The target is a DUF4314 domain-containing protein from Betaproteobacteria.

Target sequence: MSKTARITGQVEYREGDGPGLPIRPGLVEYEESDEDVTVSWEDGDYRGSAAMPRSEWQRFLSSRDIELLD

Starting nanobody, numbered sequentially along the chain: QVQLVESGGGLVQAGGSLRLSCAASGFTVTSGDMHWYRQAPGKEREWVAAIQSSSGSTHYADSVKGRFTISRDNAKNTVYLQMNSLKPEDTAVYYCNVLMIDSSGRGSDYWGQGTQVTVSS

Folding the sequences together gives this model.
């Protein structure tokens, strides 16, 4: 059951040891688990998906780079 | 200058319908995600619905799913909110919003003045 959020600032995700990759500002869907939040979005014909630790998610909420909509 | 002007609010009985309009100027309604929010007296502003800029995909708060429909008319540069099966708890000032991306890659919000919707029991 996915929920809706809005990215308004500069938000990055990291998969493994790779470089931080930005998530574009705009509307995203998210799904929470005990340890992670999975974020998905549309970007033209491309659809992105990434997971981040809940601690990183909470940090972006605190900095107001992510706004919960639901 | 970015400008959003809401209209279509009013007094309606529970179970009734209203259609809100948001006329945009200074930008094209397909250039940013368009949102409706609402705020009842003494409460925090609440997100209602969105239509994504490029795809036109629509999203709704759980409290309005199945009753409200967001749409846009690109020729009129206008976004609409069709509200059906209205309830007293839908009473609020409804605001149109656009998130625009600035040159630094950050989003900036622009808001209309709001339109009052009052649903009587």
């Amino acid at each position: 059951m996915s929920k809706t959020a809005r990215i308004t600032g500069q938000v990055e995700y990291r998969e493994g040891d790779g470089p931080g990759l930005p998530i574009r500002p705009g509307l995203v869907e998210y799904e929470e688990s005990d340890e992670d939040v999975t974020v998905s979005w549309e970007d033209g014909d491309y659809r992105g998906s990434a997971a981040m630790p809940r601690s990183e998610w909470q940090r972006f909420l605190s900095s107001r780079d992510i706004e919960l909509l639901d | 200058q970015v400008q959003l002007v809401e209209s279509g609010g009013g007094l309606v009985q529970a179970g009734g319908s209203l259609r809100l309009s948001c006329a945009a100027s200074g930008f094209t309604v397909t250039s940013g995600d368009m949102h409706w929010y609402r705020q009842a007296p003494g409460k925090e502003r609440e997100w209602v619905a969105a239509i994504q800029s490029s795809s036109g995909s629509t999203h709704y708060a759980d409290s309005v799913k199945g009753r409200f429909t967001i749409s846009r008319d690109n020729a009129k540069n206008t976004v609409y909110l069709q509200m059906n099966s209205l309830k007293p708890e839908d009473t609020a000032v409804y605001y149109c919003n656009v998130l625009m991306i600035d040159s630094s890659g950050r989003g900036s919000d622009y808001w209309g003045q709001g339109t009052q919707v009052t649903v009587s029991s």

All structures and outcomes here are computed predictions, and none has been checked by experiment.

## Design 1: I101S, S104A, D109S

In the binder's CDR3, Ile101 rests on target Pro25, Ser104 hydrogen-bonds through its backbone to target Gln10, and Asp109 forms a salt bridge with target Arg6. The design ranks far below its parent, the starting nanobody. No reliable binding mode emerges. Losing the hydrophobic contact and the charge pair is a plausible cause, but the changes are not separated.

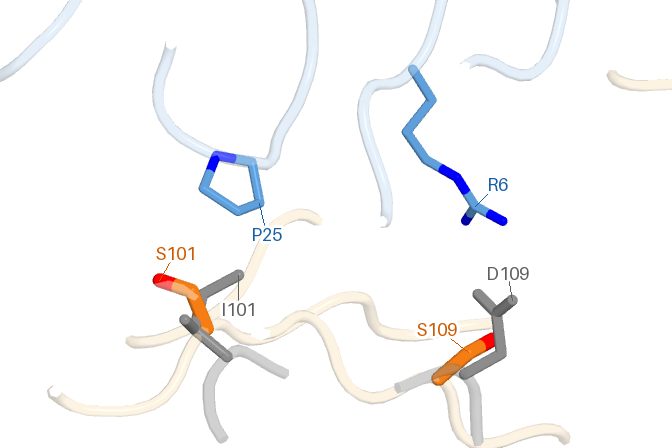
I101S and D109S on the parent's pose near target Arg6 and Pro25, with old side chains gray, new ones orange and target residues blue. The close-ups each come from a single predicted structure, whose polar contacts are dashed; the discussion ignores those that don't recur across predictions.

## Design 2: D33E, Q52S, G107P

Binder Asp33 hydrogen-bonds to the backbone of target Leu27, Gln52 lies against that leucine, and Gly107 pairs backbone to backbone with target Thr8. Predicted binding is improved, and this becomes the parent. Glu33 keeps the hydrogen bond and contacts target Gly26 and Leu27, Ser52 grazes target Glu42, and Pro107 sits on target Thr8 and Pro25. No single change can take the credit.

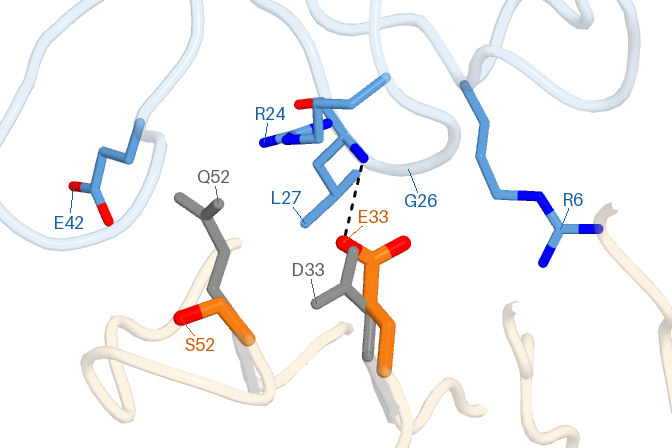
D33E and Q52S with target Arg6, Arg24, Gly26, Leu27 and Glu42.

## Design 3: P107G

Binder Pro107, resting on target Thr8 and Pro25, returns to glycine. The design ranks higher and is the new parent, carrying D33E and Q52S. Gly107 only brushes those residues, so the gain may come from backbone freedom. The previous design evidently improved despite its proline.

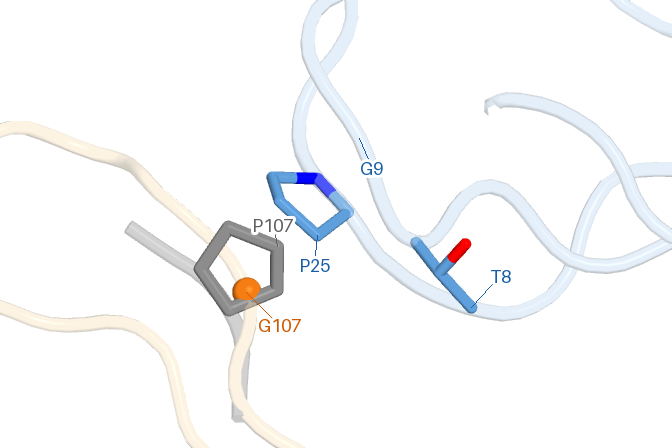
P107G beside target Thr8, Gly9 and Pro25.

## Design 4: H35V, S55R, H59I

Binder His35 contacts target Arg6 and Leu27, Ser55 hydrogen-bonds to target Glu42, and His59 also meets Leu27. Predicted binding is greatly reduced. The complex cannot be placed with confidence. Branched aliphatic groups may replace the flat rings poorly, or arginine may be too bulky despite its complementary charge.

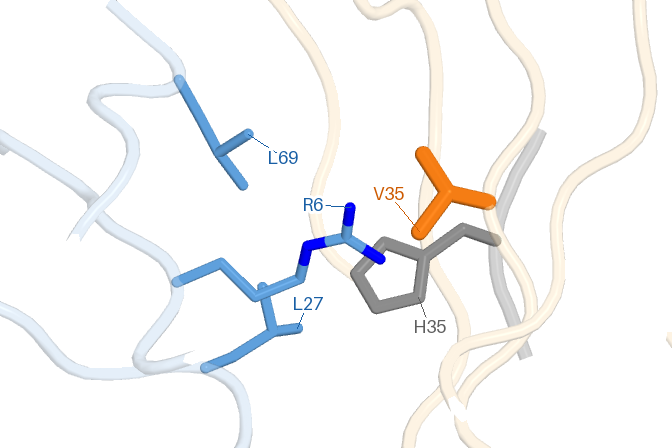
H35V with target Arg6, Leu27 and Leu69.

## Design 5: R106V

In the binder's CDR3, Arg106 lies against target Gln10. With valine, the design ranks lower. Val106 makes only glancing contact with target Gln10 and Pro25, probably because it lacks arginine's reach.

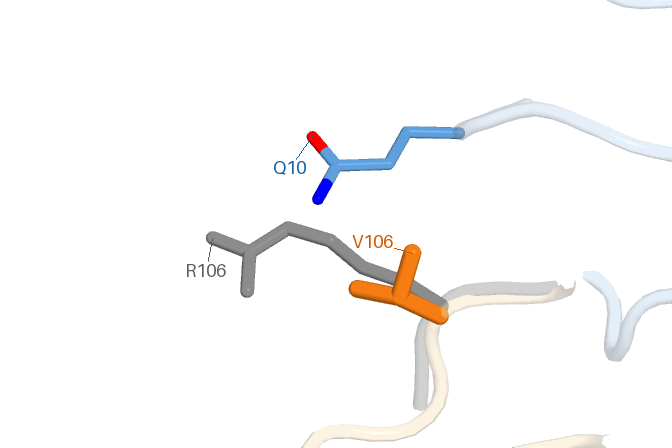
R106V beside target Gln10.

## Design 6: I101F, R106L, G107N

Binder Ile101 sits on target Pro25 and Arg106 on target Gln10, while Gly107 skims target Thr8 and Pro25. Together the changes reduce predicted binding. Phe101 stays on Pro25 and Asn107 hydrogen-bonds to the Thr8 backbone, but Leu106 has no stable partner and binder Leu99 leaves target Arg6. The lost packing may outweigh the new bond.

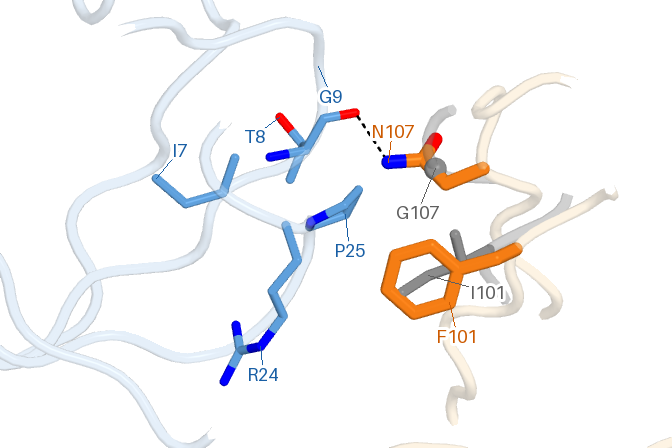
G107N and I101F near target Ile7, Thr8 and Pro25.

## Design 7: A50V, L99N, G107N

Binder Ala50 touches target Leu27, Leu99 lies across target Arg6 and Pro25, and Gly107 grazes target Thr8 and Pro25. The design ranks far lower, with no dependable pose. Valine may crowd Leu27, and Asn99 would put a polar group where a hydrophobic one sat.

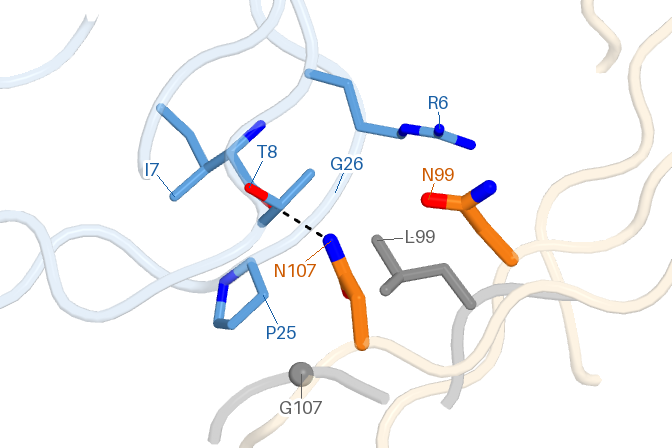
L99N and G107N near target Arg6, Thr8 and Pro25.

## Design 8: I101F

Binder Ile101, on target Pro25, now changes alone. Predicted binding is sharply reduced. Phe101 contacts target Pro25 and Gly26, while binder Leu99 loses Pro25, suggesting that the ring displaces its neighbor. The contacts do not explain why design 6, which includes this change, suffers less.

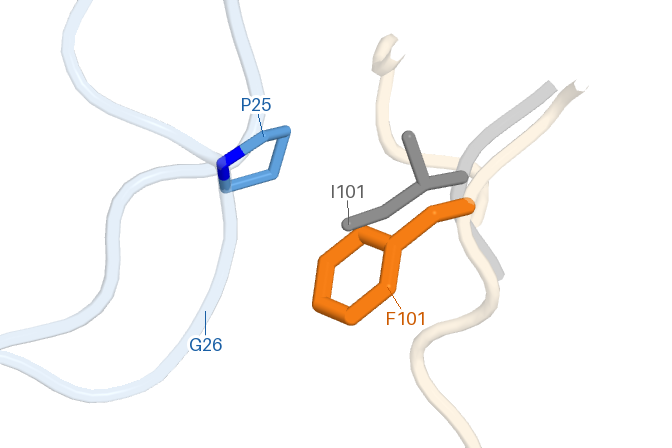
I101F against target Pro25 and Gly26.

## Design 9: S55A

This change removes the hydroxyl that binder Ser55, in CDR2, uses to hydrogen-bond to target Glu42. Predicted binding is essentially unchanged, and the parent keeps serine. Ala55 makes no lasting contact, so the bond seems dispensable, perhaps because water or nearby binder serines can satisfy Glu42.

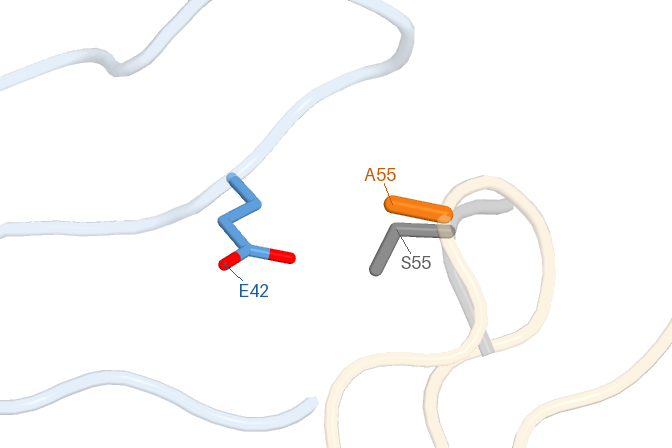
S55A beside target Glu42.

## Design 10: E33D, H35Y, H59Y

These binder positions surround target Leu27. Glu33 contacts it and target Gly26 while bonding to the leucine's backbone, His35 touches it and target Arg6, and His59 leans on it. The design ranks higher and becomes the parent.

Asp33 keeps the Leu27 bond and contact. Both tyrosines retain the histidines' partners, with Tyr35 adding target Leu69 and Tyr59 adding target Thr4 and Glu29. In the binder framework, Trp47 gains Thr4, while Tyr37 loses target Glu67 and Asp62 loses a backbone hydrogen bond to target Asp70. Broader aromatic coverage of the target's strands may explain the gain, though no change is isolated.

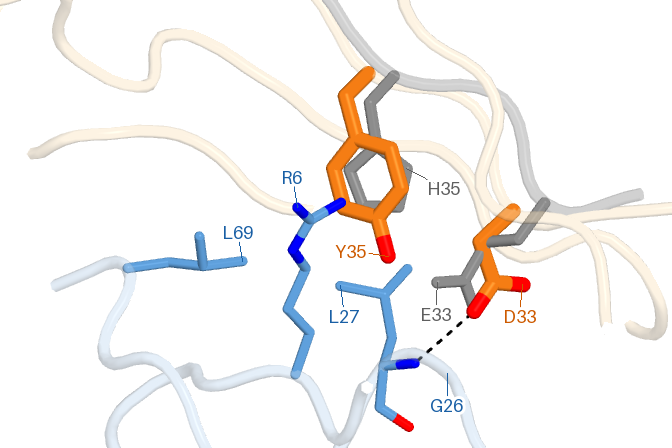
H35Y and E33D with target Arg6, Gly26, Leu27 and Leu69.

## Design 11: D33L, Y35E, Y59F

Binder Asp33 bonds to the backbone of target Leu27, Tyr35 spans target Arg6, Leu27 and Leu69, and Tyr59 covers target Thr4, Leu27 and Glu29. Predicted binding is reduced. Glu35 forms a salt bridge with Arg6, which binder Tyr37 and Leu99 also engage, but gives up both leucines. Leu33 meets target Gly26 and Leu27 without the hydrogen bond, Phe59 loses Thr4, and binder Ala50 loses Leu27. The gains at Arg6 apparently cannot repay the losses around Leu27.

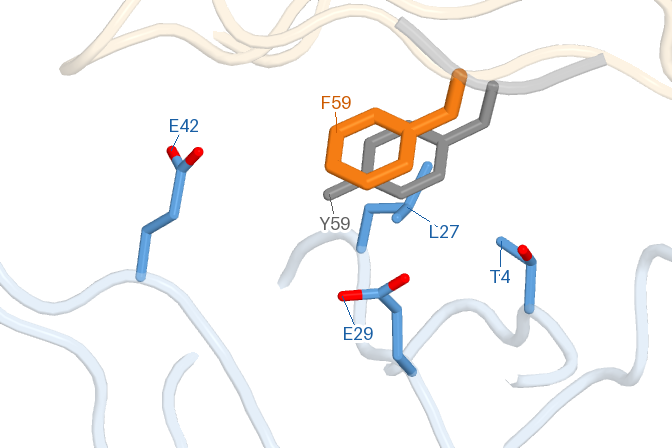
Y59F with target Thr4, Leu27, Glu29 and Glu42.

## Design 12: S54N, L99F, G107P

Binder Ser54 brushes target Glu42 and Gly44. In this parent, Leu99 rests on target Thr8 and Gly107 pairs with its backbone. The design ranks lower. Asn54 grazes target Arg24 and Glu42, Phe99 contacts target Arg6 and Thr8, and binder Asn97 loses its hydrogen bond to Arg6. Pro107 touches Thr8 but has no backbone NH to donate. These lost bonds may account for the drop.

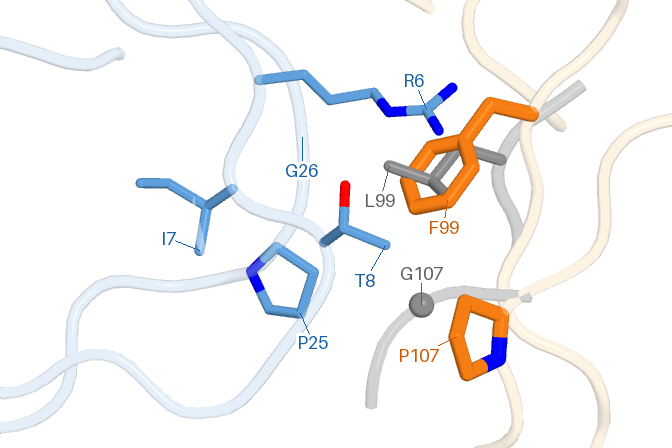
L99F and G107P near target Arg6, Thr8 and Pro25.

## Design 13: D33I

Binder Asp33 touches target Leu27 and hydrogen-bonds to its backbone. Isoleucine here greatly reduces predicted binding. No convincing complex forms, plausibly because a branched hydrocarbon cannot accept that bond.

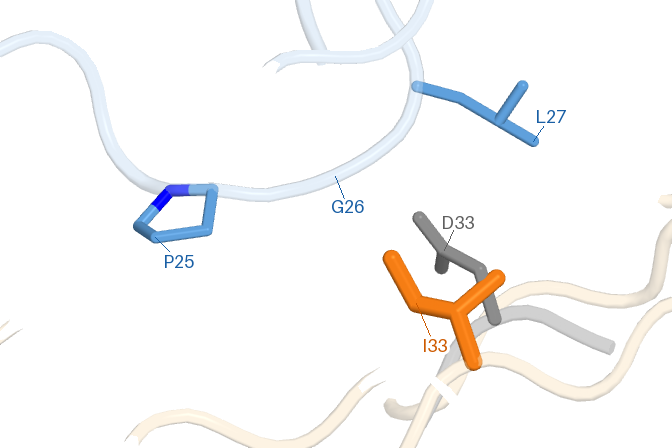
D33I beside target Pro25, Gly26 and Leu27.

## Design 14: D33N

The same binder aspartate, bonded to target Leu27, becomes its neutral amide counterpart. The design ranks far lower, and its pose is uncertain. Asparagine is similar in size and can still hydrogen-bond, so the carboxylate itself seems important, consistent with Glu33 serving in earlier parents.

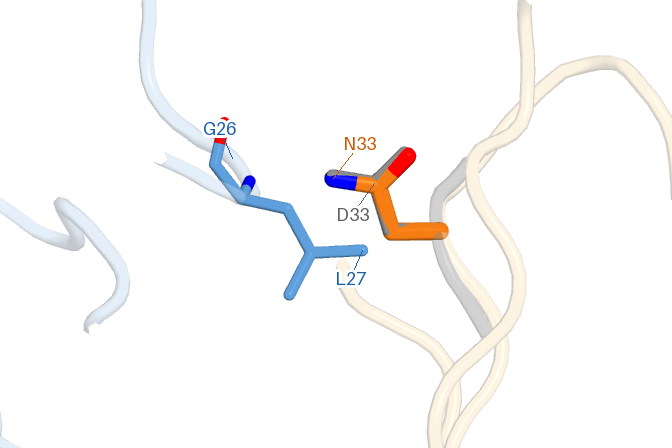
D33N on the parent's pose, with target Gly26 and Leu27.

## Design 15: D33N, A50V, I51L

Binder Asp33 bonds to target Leu27, Ala50 sits against it, and Ile51 only just reaches it. Predicted binding is reduced by a wide margin, without a reliable pose. D33N alone causes a large loss, so little can be inferred about the other changes.

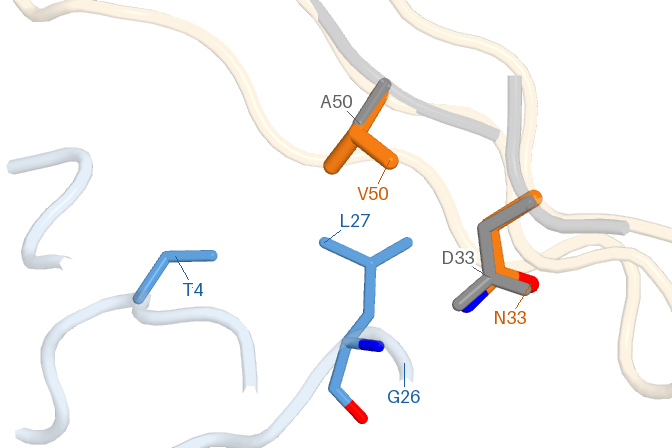
D33N and A50V on the parent's pose, with target Thr4, Gly26 and Leu27.

## Design 16: A50L, S55E, L99M

Binder Ala50 contacts target Leu27, Ser55 bonds to target Glu42, and Leu99 meets target Thr8. This design ranks far below the parent. Leu50 still touches Leu27, but binder Asp33 and Tyr35 lose their hold on it, and Glu55 brings negative charge close to Glu42. Met99 reaches target Arg6, Thr8 and Pro25, and binder Tyr37 gains bonds to target Arg6 and Glu67. Crowding and repulsion probably outweigh these additions.

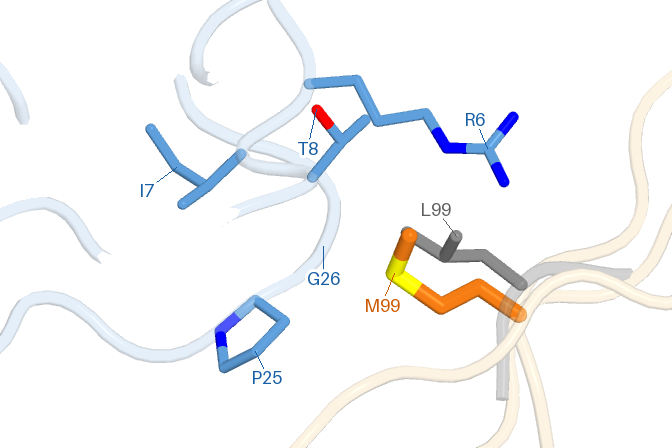
L99M near target Arg6, Thr8 and Pro25.

## Design 17: Y35H, S52Q, L99V

Binder Tyr35 covers target Arg6, Leu27 and Leu69, Ser52 now hydrogen-bonds to target Glu42, and Leu99 lies on target Thr8. Predicted binding is strongly reduced, and no trustworthy pose remains. Restoring the starting residues at 35 and 52 may undo earlier gains, and valine may be too short at 99.

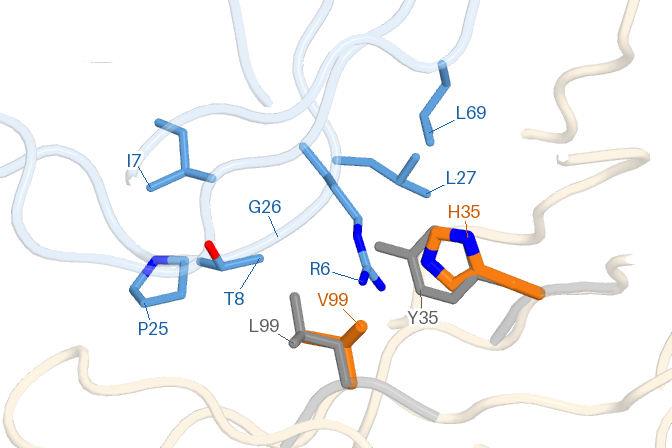
Y35H and L99V on the parent's pose, near target Arg6, Thr8, Leu27 and Leu69.

## Final design

Design 10 is the best overall. It differs from the start by H35Y, Q52S and H59Y and ranks far higher, with a moderately confident predicted interface.

Final sequence: QVQLVESGGGLVQAGGSLRLSCAASGFTVTSGDMYWYRQAPGKEREWVAAISSSSGSTYYADSVKGRFTISRDNAKNTVYLQMNSLKPEDTAVYYCNVLMIDSSGRGSDYWGQGTQVTVSS

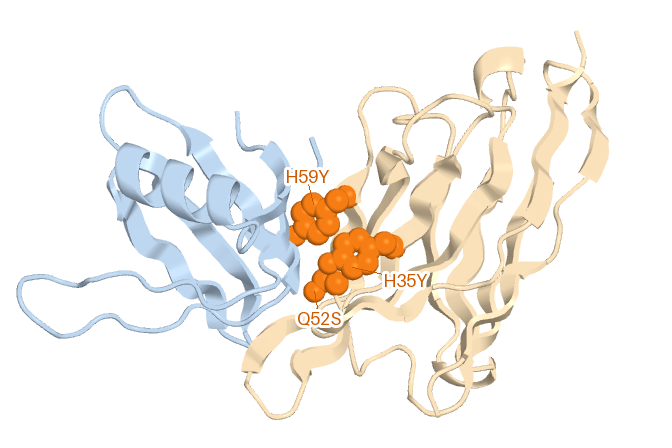
The final complex, with the target pale blue, the binder pale orange and side chains that differ from the start as orange spheres.

## What this target wants

The predictions favor a binder built around target Leu27. Binder position 33 needs a carboxylate for that residue's backbone, as the single changes to isoleucine and asparagine indicate. Tyrosines at 35 and 59 and a small alanine at 50 suit the surrounding surface, although that evidence comes from combined changes. Binder serines 52, 55 and 57 hydrogen-bond to target Glu42, with the Ser55 hydroxyl dispensable.

In CDR3, the favored arrangement has Asn97 and Asp109 holding target Arg6, Leu99 and a flexible Gly107 meeting target Thr8, Ile101 on target Pro25, and a long Arg106 reaching target Gln10.

The predictions argue against an uncharged residue at 33, phenylalanine at 101, valine at 106 and proline at 107, and less directly against bulk at 50 or negative charge at 55. Extra contacts elsewhere are not expected to help binding if they loosen the hold on target Leu27.